The target was an mRNA interferase of the RelE/StbE family from Nocardiopsaceae. The site was a mostly helical surface, bordered by a strand and loop residues, with both hydrophobic and charged side chains.

Target sequence: MTNEGSRVFEVVFDGRAGKELGKLDKPVARRVYAAVMALAEEPRPEGGRRLSGHTDLWRIRVDDHRVVYSIDDGRLVVVALRVAHRRGVYRKL

The starting binder was a 115-residue nanobody (VHH): QLQLVESGGGLVQAGGSMRLSCAASRNIDNLVVGWHRQAPGKQRELVAKIYLDVPYYADSVKGRFTISRDNTKNTVYLQMNSLKVEDTAVYYCAAFPISEYERYWGQGTQVTVSS

The two are predicted to dock like this:
């Protein structure tokens, strides 16, 4: 009954993304964190979009927030890089 | 600094239950807290972790183990049911910033499951 053929990604928060997550109201932070952890099983979900001009950067939306993350298929690692309100993501990533 | 002290380990028969506790020296609300284990000759592996009341479990323990925490006591628990001989290991409590760059570890508690 083992699922040995499945691969899951390790999900890591960069220091900046971790701090940004910690500043959110707890219910929002919980939903954002859960959505990011779900990337372990599917790093390119239907609601995800690759960022223009970046081959390795993606984003998902959770409530009124965006998570910018990177995918390393070779190492099976997803790194959450930024967590920001969608209107507050105007600065260089 | 953060100190973590595990307790609750020992000897148990296969099919039995055991509860591990991890007492933290300070508040852990904003940390990922969890349990890793290492059997002799094997690599240390994640068992379970909890952050913002969202648990995560290794496939090998899903349905048998439950992680929880009591923030008023700065304590994290691992309830282990339906124990198997392959669960035998030293269990380490761990606490991390949500980023994985800084980690705090306990000294470990031995869990031995006999057939």
């Amino acid at each position: 009954m083992t699922n040995e053929g499945s691969r899951v990604f390790e999900v890591v928060f960069d220091g900046r993304a971790g701090k940004e997550l910690g500043k959110l109201d707890k219910p929002v932070a919980r939903r954002v964190y859960a959505a990011v952890m779900a990337l372990a099983e599917e790093p390119r979900p239907e609601g995800g979009r690759r960022l223009s001009g970046h081959t390795d950067l993606w984003r998902i939306r959770v409530d009124d927030h965006r998570v910018v993350y990177s995918i390393d298929d070779g190492r099976l690692v997803v790194v959450a890089l930024r967590v920001a309100h969608r209107r507050g993501v105007y600065r260089k990533l | 600094q953060l100190q973590l002290v595990e307790s609750g380990g020992g000897l148990v028969q296969a099919g039995g239950s055991m509860r591990l506790s991890c007492a933290a020296s300070r508040n852990i609300d904003n940390l990922v807290v969890g349990w890793h284990r290492q059997a002799p000759g094997k690599q240390r592996e994640l068992v379970a972790k909890i952050y913002l009341d969202v648990p995560y479990y290794a496939d090998s323990v899903k349905g048998r183990f439950t992680i929880s925490r009591d923030n008023t006591k700065n304590t994290v628990y691992l309830q282990m049911n339906s124990l198997k001989v392959e669960d035998t290991a030293v269990y380490y409590c761990a606490a991390f910033p949500i980023s994985e760059y800084e980690r705090y570890w306990g000294q470990g508690t031995q869990v031995t499951v006999s057939s």

All structures and binding outcomes here were computed predictions, not measurements. Numbering is sequential along each chain and follows no antibody scheme.

At the start, the binder's CDR2 placed Tyr51 against target Leu21 and Tyr33, Leu52 against target Ala29 and Arg30, and Val54 against target Tyr33. From CDR3, Ile98 reached target Phe13, Gly18 and Tyr33. Each candidate was made from the best design so far, which I'll call the template.

Carrying L52D/S99K, the binder was predicted to bind far worse than the starting template. Besides its packing, Leu52 had made a backbone hydrogen bond to target Arg30, while Ser99 had grazed target Phe13, Asp14 and Gly15. The candidate could not be placed reliably. An aspartate near arginine might seem attractive, but it probably could not replace leucine's nonpolar surface, and the long lysine may have added trouble.

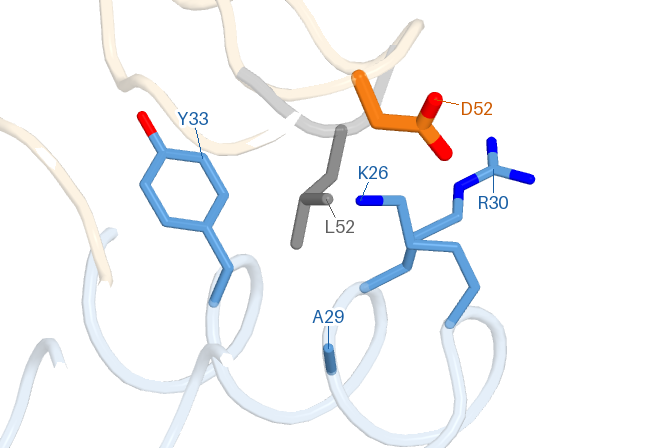
L52D near target Lys26, Ala29, Arg30 and Tyr33, with the old side chain in gray, the new in orange and target residues in blue. Each close-up shows one of several predicted models, with close polar atoms joined by dashes; some don't hold up in repeat predictions, and the text doesn't count them.

The V54Y/E100V candidate was expected to show much weaker binding than the template, and it had no convincing docked position. Val54 had rested on target Tyr33, whereas binder Glu100 had no regular partner. That makes crowding by the new tyrosine my first suspect, although the mutations were not separated.

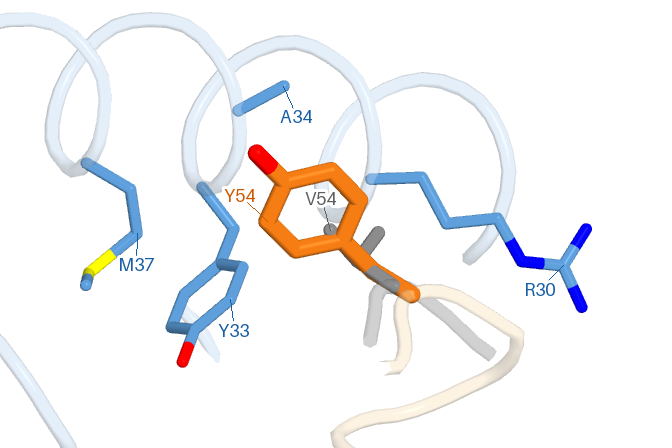
V54Y beside target Arg30, Tyr33, Ala34 and Met37.

In the predictions, N30G/E100R appeared to be neutral, and the template was kept. Neither binder position engaged the target steadily before or after, which would explain why even a charge reversal in CDR3 mattered so little.

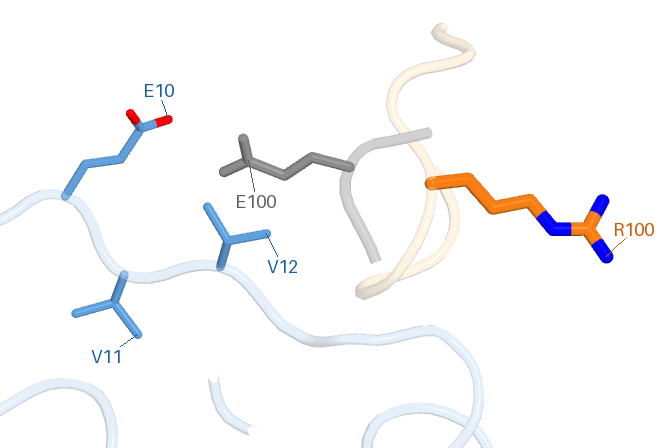
E100R with target Glu10, Val11 and Val12.

Relative to the template, Y51L/L52Q made the nanobody a far poorer predicted binder, with no dependable pose. It removed the aromatic ring lying against target Leu21 and Tyr33 and put a polar amide where leucine had covered target Ala29 and Arg30. Either change could have undermined CDR2's hydrophobic packing.

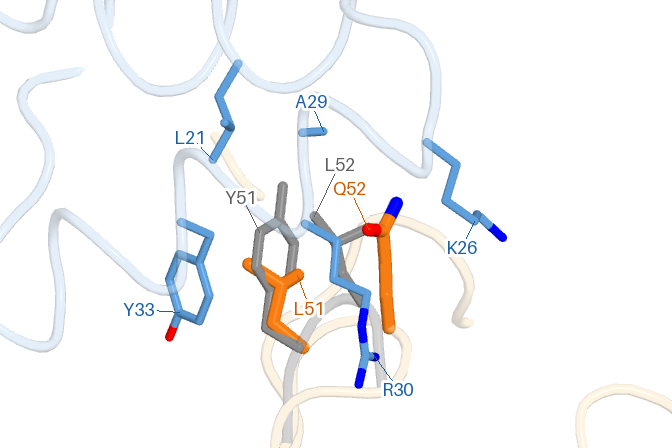
Y51L/L52Q laid onto the template's pose, with target Leu21, Ala29, Arg30 and Tyr33.

With Y51F/S99A, predicted binding was essentially unchanged from the template, so neither mutation was retained. Phe51 kept the contacts with target Leu21 and Tyr33, suggesting that the ring mattered more than its hydroxyl here. Binder Ala99 now met target Lys19, and binder Val32 met target Tyr33, without a net benefit.

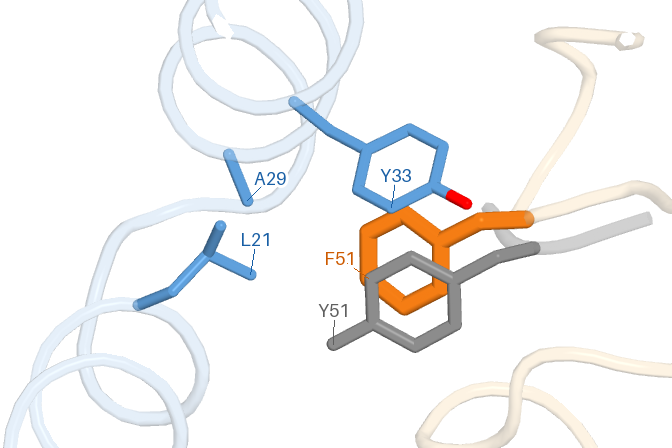
Y51F among target Leu21, Ala29 and Tyr33.

Carrying V54I/S99G, the binder was predicted to bind better than the template and replaced it. Where valine had reached only target Tyr33, Ile54 also lay against Arg30 and Ala34, so one extra carbon seemed to cover more of the helix. Gly99 lightly brushed target Phe13, Asp14, Gly15 and now Gly18, while binder Ile98 gained target Leu21. Removing the serine side chain may have let CDR3 settle closer, but neither mutation can take sole credit.

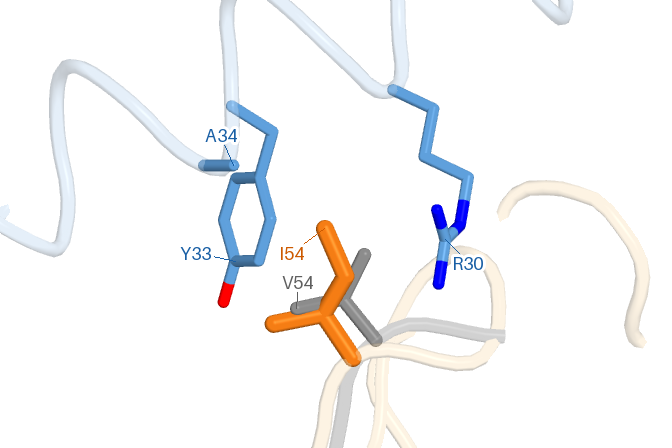
V54I alongside target Arg30, Tyr33 and Ala34.

The D29A/I54V/G99S candidate was expected to bind more weakly than this new template. Alanine removed the packing and salt bridge that binder Asp29 had made with target Lys26, and Val54 no longer reached target Ala34. The pose shifted: Ser99 pressed on target Phe13 and Gly15, and binder Tyr101 found target Val12, but Ile98 lost target Leu21. The new contacts apparently did not make up for those surrendered.

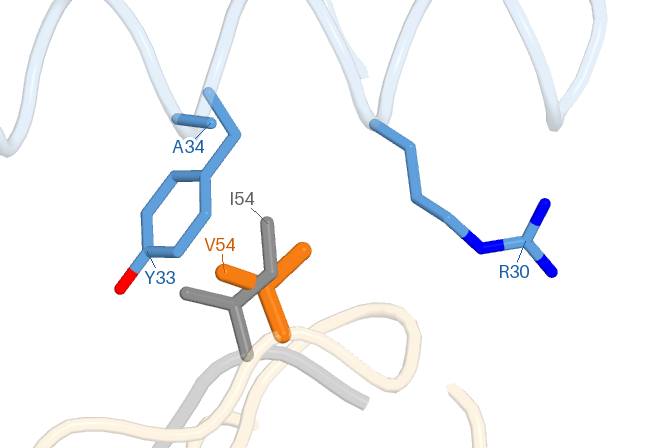
I54V alongside target Arg30, Tyr33 and Ala34.

As modelled, I98S/G99H appeared to compromise binding severely, leaving no trustworthy complex. Ile98 had spanned target Phe13, Gly18, Leu21 and Tyr33, a nonpolar patch that a small, polar serine would cover poorly. Histidine also introduced a ring where Gly99 had skimmed the target, so lost packing and crowding were both plausible.

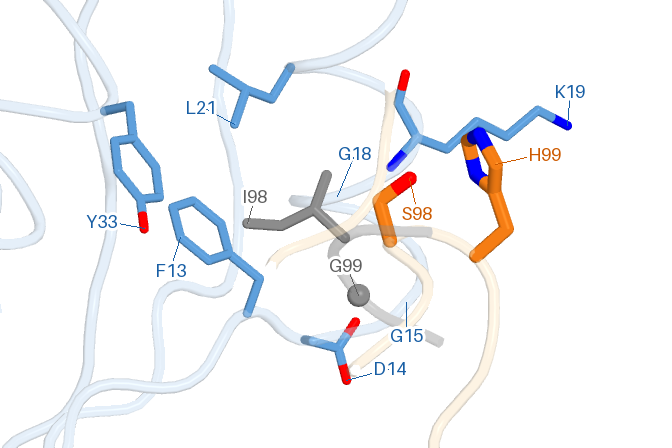
I98S/G99H with target Phe13, Gly15, Gly18, Leu21 and Tyr33.

Compared with the template, L31Y/Y56R made the nanobody a better predicted binder, and both mutations were carried forward. Tyr56 had lacked a stable partner, but Arg56 lay along target Met37 and formed a salt bridge with target Glu41. Arginine suits such a spot because its charge sits on a long aliphatic stem. Binder position 31 stayed out of steady contact, so Arg56 was the likelier contributor, though it was not tested alone. The gain came despite binder Ile98 losing its packing with target Leu21 and Tyr33.

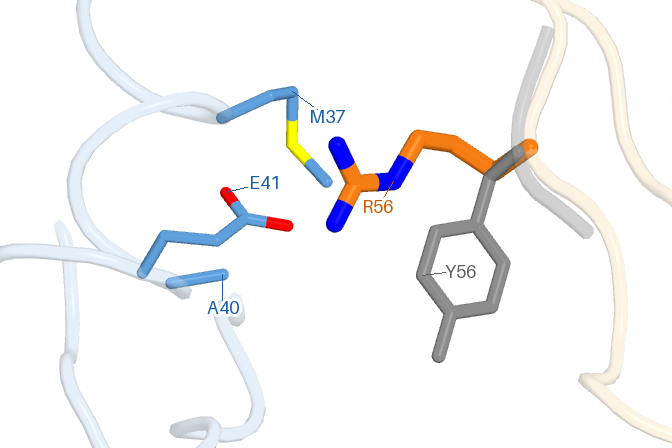
Y56R near target Met37, Ala40 and Glu41.

With D53Y/I54G/Y101R, computed binding was greatly impaired in relation to the template, and no reliable pose emerged. Glycine deleted the side chain that had covered target Arg30, Tyr33 and Ala34, probably the main cost. Binder Asp53 had only brushed target Arg30 and binder Tyr101 had no lasting contact, but replacing an acid near that arginine could also have hurt.

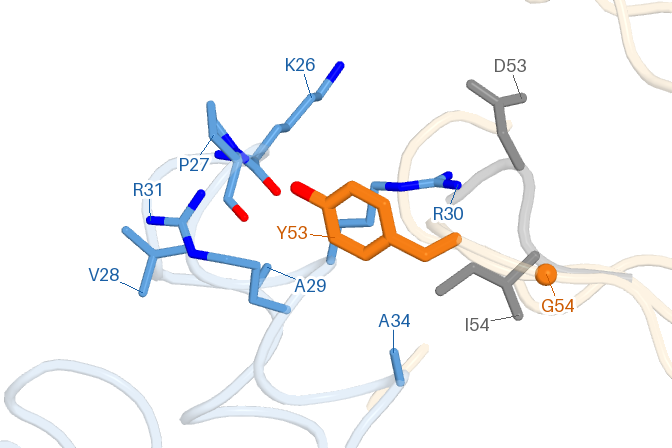
D53Y/I54G superimposed on the template's pose, with target Lys26, Arg30, Arg31 and Ala34.

Carrying Y51K/E100A, the binder was predicted to bind far worse than the template and could not be docked with confidence. Binder Glu100 had no consistent contact to lose. The more likely problem was exchanging the flat ring of Tyr51 for a flexible, charged chain against target Leu21 and Tyr33.

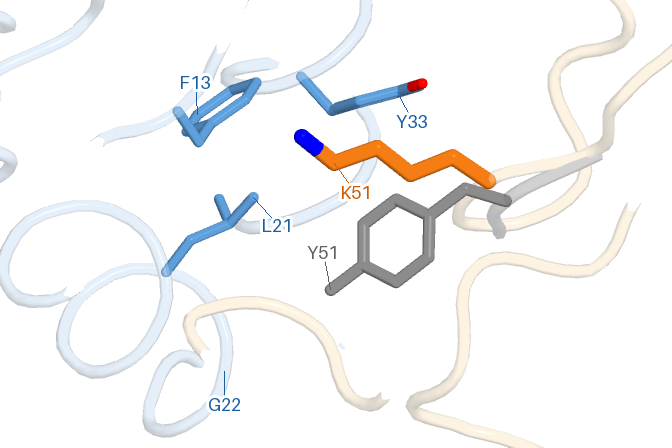
Y51K laid onto the template's pose, with target Phe13, Leu21, Gly22 and Tyr33.

The L52V/I98D candidate was expected to show much weaker binding than the template, and its placement was uncertain. Valine shortened the side chain facing target Ala29 and Arg30, while aspartate put a charge where Ile98 had met target Phe13 and Gly18. Burying a carboxylate without a partner is costly, so both loops may have suffered.

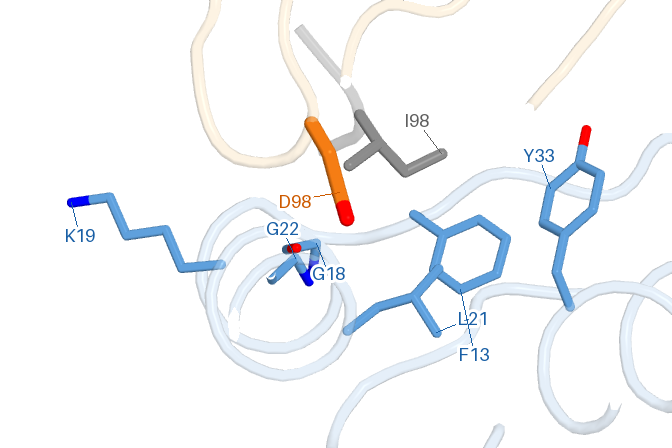
I98D overlaid on the template's pose, with target Phe13, Gly18, Leu21 and Tyr33.

According to the predictions, I28T/D29E/Y57D appeared to boost binding, and this candidate became the template. Glu29 only grazed target Lys26, giving up the salt bridge that Asp29 had made. Meanwhile, binder Asn30 gained a hydrogen bond to that lysine, and Ile98 recovered target Leu21. Binder positions 28 and 57 had no steady contact before or after. A subtle loop adjustment was possible, but the contacts did not clearly explain the gain.

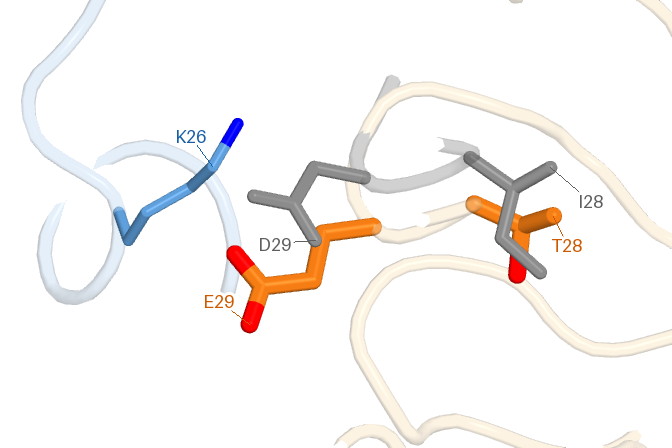
I28T/D29E with target Lys26.

Relative to that template, Y51F/R56K made the nanobody a far poorer binder in the model. Phe51 still lay against target Leu21 and Tyr33, but Lys56 did not maintain the salt bridge to target Glu41. Since Y51F had appeared in a neutral candidate earlier, I suspect the lysine. It kept the charge but lacked arginine's reach and broad hydrogen-bonding group.

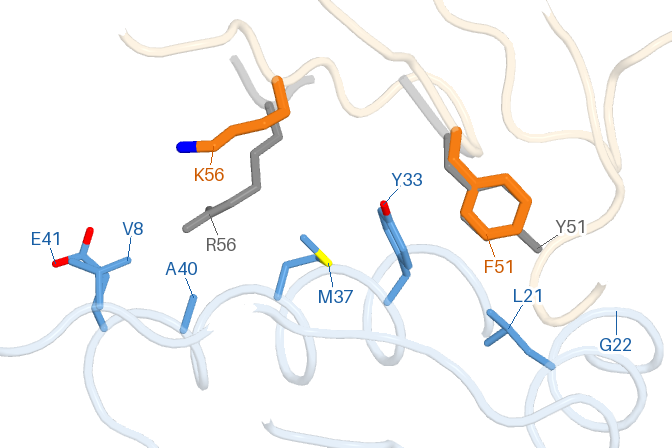
Y51F/R56K with target Leu21, Tyr33, Met37 and Glu41.

With K49D/L52V/G99E, predicted binding fell far below the template's, and there was no credible bound arrangement. Binder Lys49 had lightly touched target Val11, Tyr33 and Met37, and Leu52 by now covered target Lys26 as well as Ala29 and Arg30. Reversing the first residue's charge or shortening the second could have hurt, as could forcing glutamate into Gly99's place near target Asp14 and Gly18.

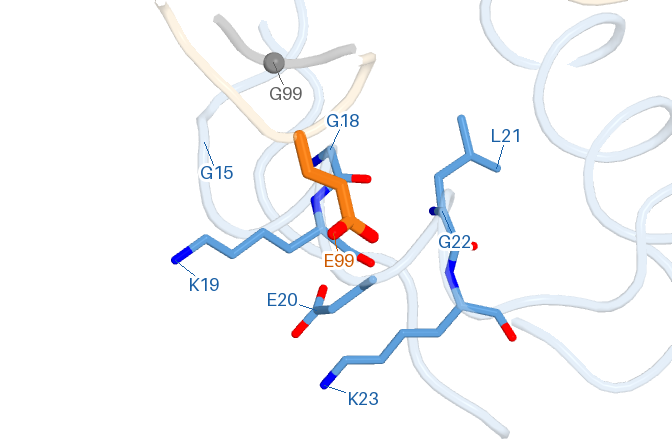
G99E placed on the template's pose, with target Gly15, Gly18, Lys19 and Gly22.

Carrying I54V/G99T, the binder was computed to bind far worse than the template. Val54 kept target Tyr33 and Ala34 but lost Arg30. Thr99 settled against target Gly18, while binder Ile98 lost both that glycine and target Leu21. One reading is that the branched threonine propped CDR3 away from the surface, gaining a contact at its neighbour's expense.

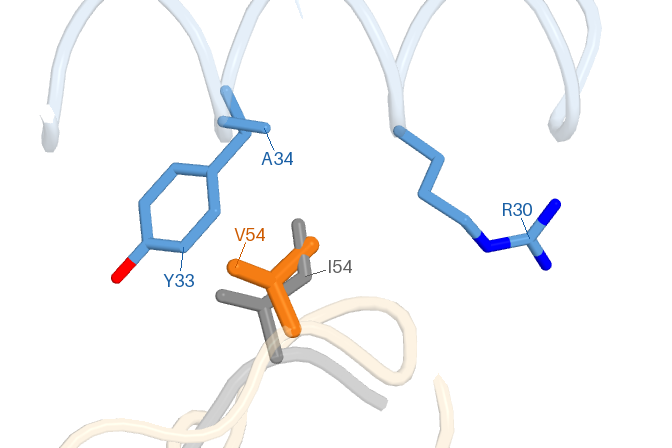
I54V near target Arg30, Tyr33 and Ala34.

The K49A/G99T candidate was expected to show far weaker binding than the template, with no well-defined pose. Threonine may again have crowded the approach to target Gly18. Alanine also removed most of the lysine that had skirted target Val11, Tyr33 and Met37, so the blame could not be assigned to one position.

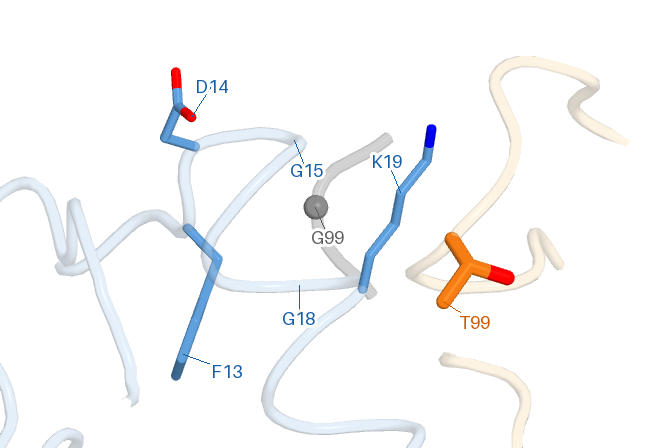
G99T laid onto the template's pose, with target Phe13, Asp14, Gly15, Gly18 and Lys19.

In the calculations, R56Y/G99S appeared to compromise binding heavily. Tyr56 offered no replacement for the salt bridge with target Glu41. Ser99 leaned on target Gly18 and Lys19, and binder Ile98 again lost target Leu21, consistent with even a small side chain at position 99 altering how CDR3 sat.

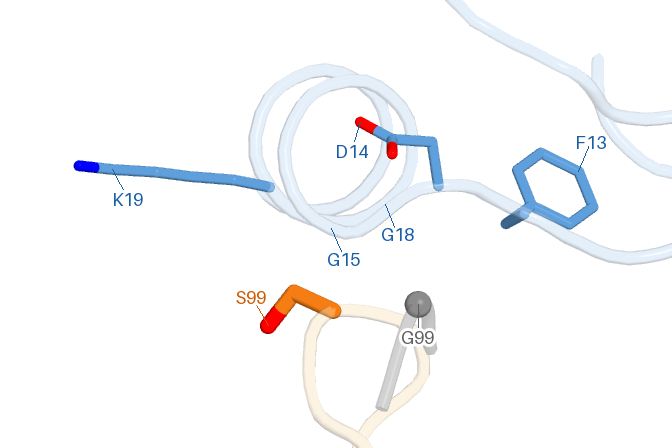
G99S beside target Phe13, Asp14, Gly15, Gly18 and Lys19.

The best design overall carried I28T/D29E/L31Y/V54I/Y56R/Y57D/S99G. It was predicted to bind far better than the starting nanobody, although confidence in its interface was only moderate.

Final sequence: QLQLVESGGGLVQAGGSMRLSCAASRNTENYVVGWHRQAPGKQRELVAKIYLDIPRDADSVKGRFTISRDNTKNTVYLQMNSLKVEDTAVYYCAAFPIGEYERYWGQGTQVTVSS

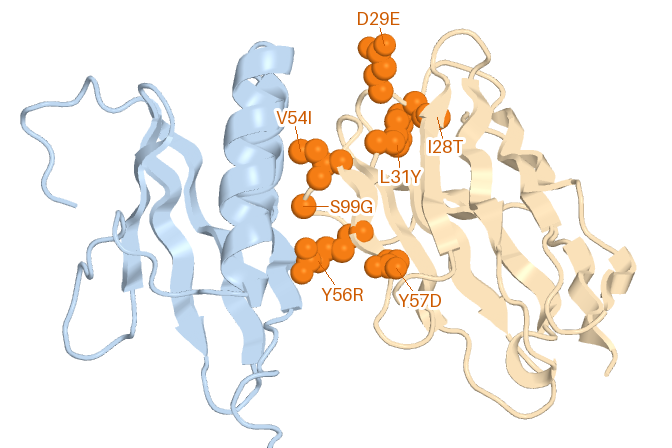
The whole final complex, with the target in pale blue, the binder in pale orange and side chains differing from the start as orange spheres.

For this target, the predictions favored a hydrophobic core in the interface. On the binder, that meant an aromatic ring at 51 against target Leu21 and Tyr33, leucine at 52 against target Lys26, Ala29 and Arg30, isoleucine at 54 against target Arg30, Tyr33 and Ala34, and isoleucine at 98 against target Phe13, Gly18 and Leu21. Glycine at 99 seemed to give Ile98 room to settle. Around that core they favored polar partners for the target's charges: binder Arg56 for Glu41, binder Asp53 for Arg30 and binder Asn30 for Lys26.

Because mutations always came in groups, these preferences are inferences. With that caveat, the predictions argued against polar or charged replacements at binder positions 51, 52 and 98, shrinking Ile54 or putting a bulky ring there, exchanging Arg56 even for lysine, and placing branched, bulky or charged side chains at 99.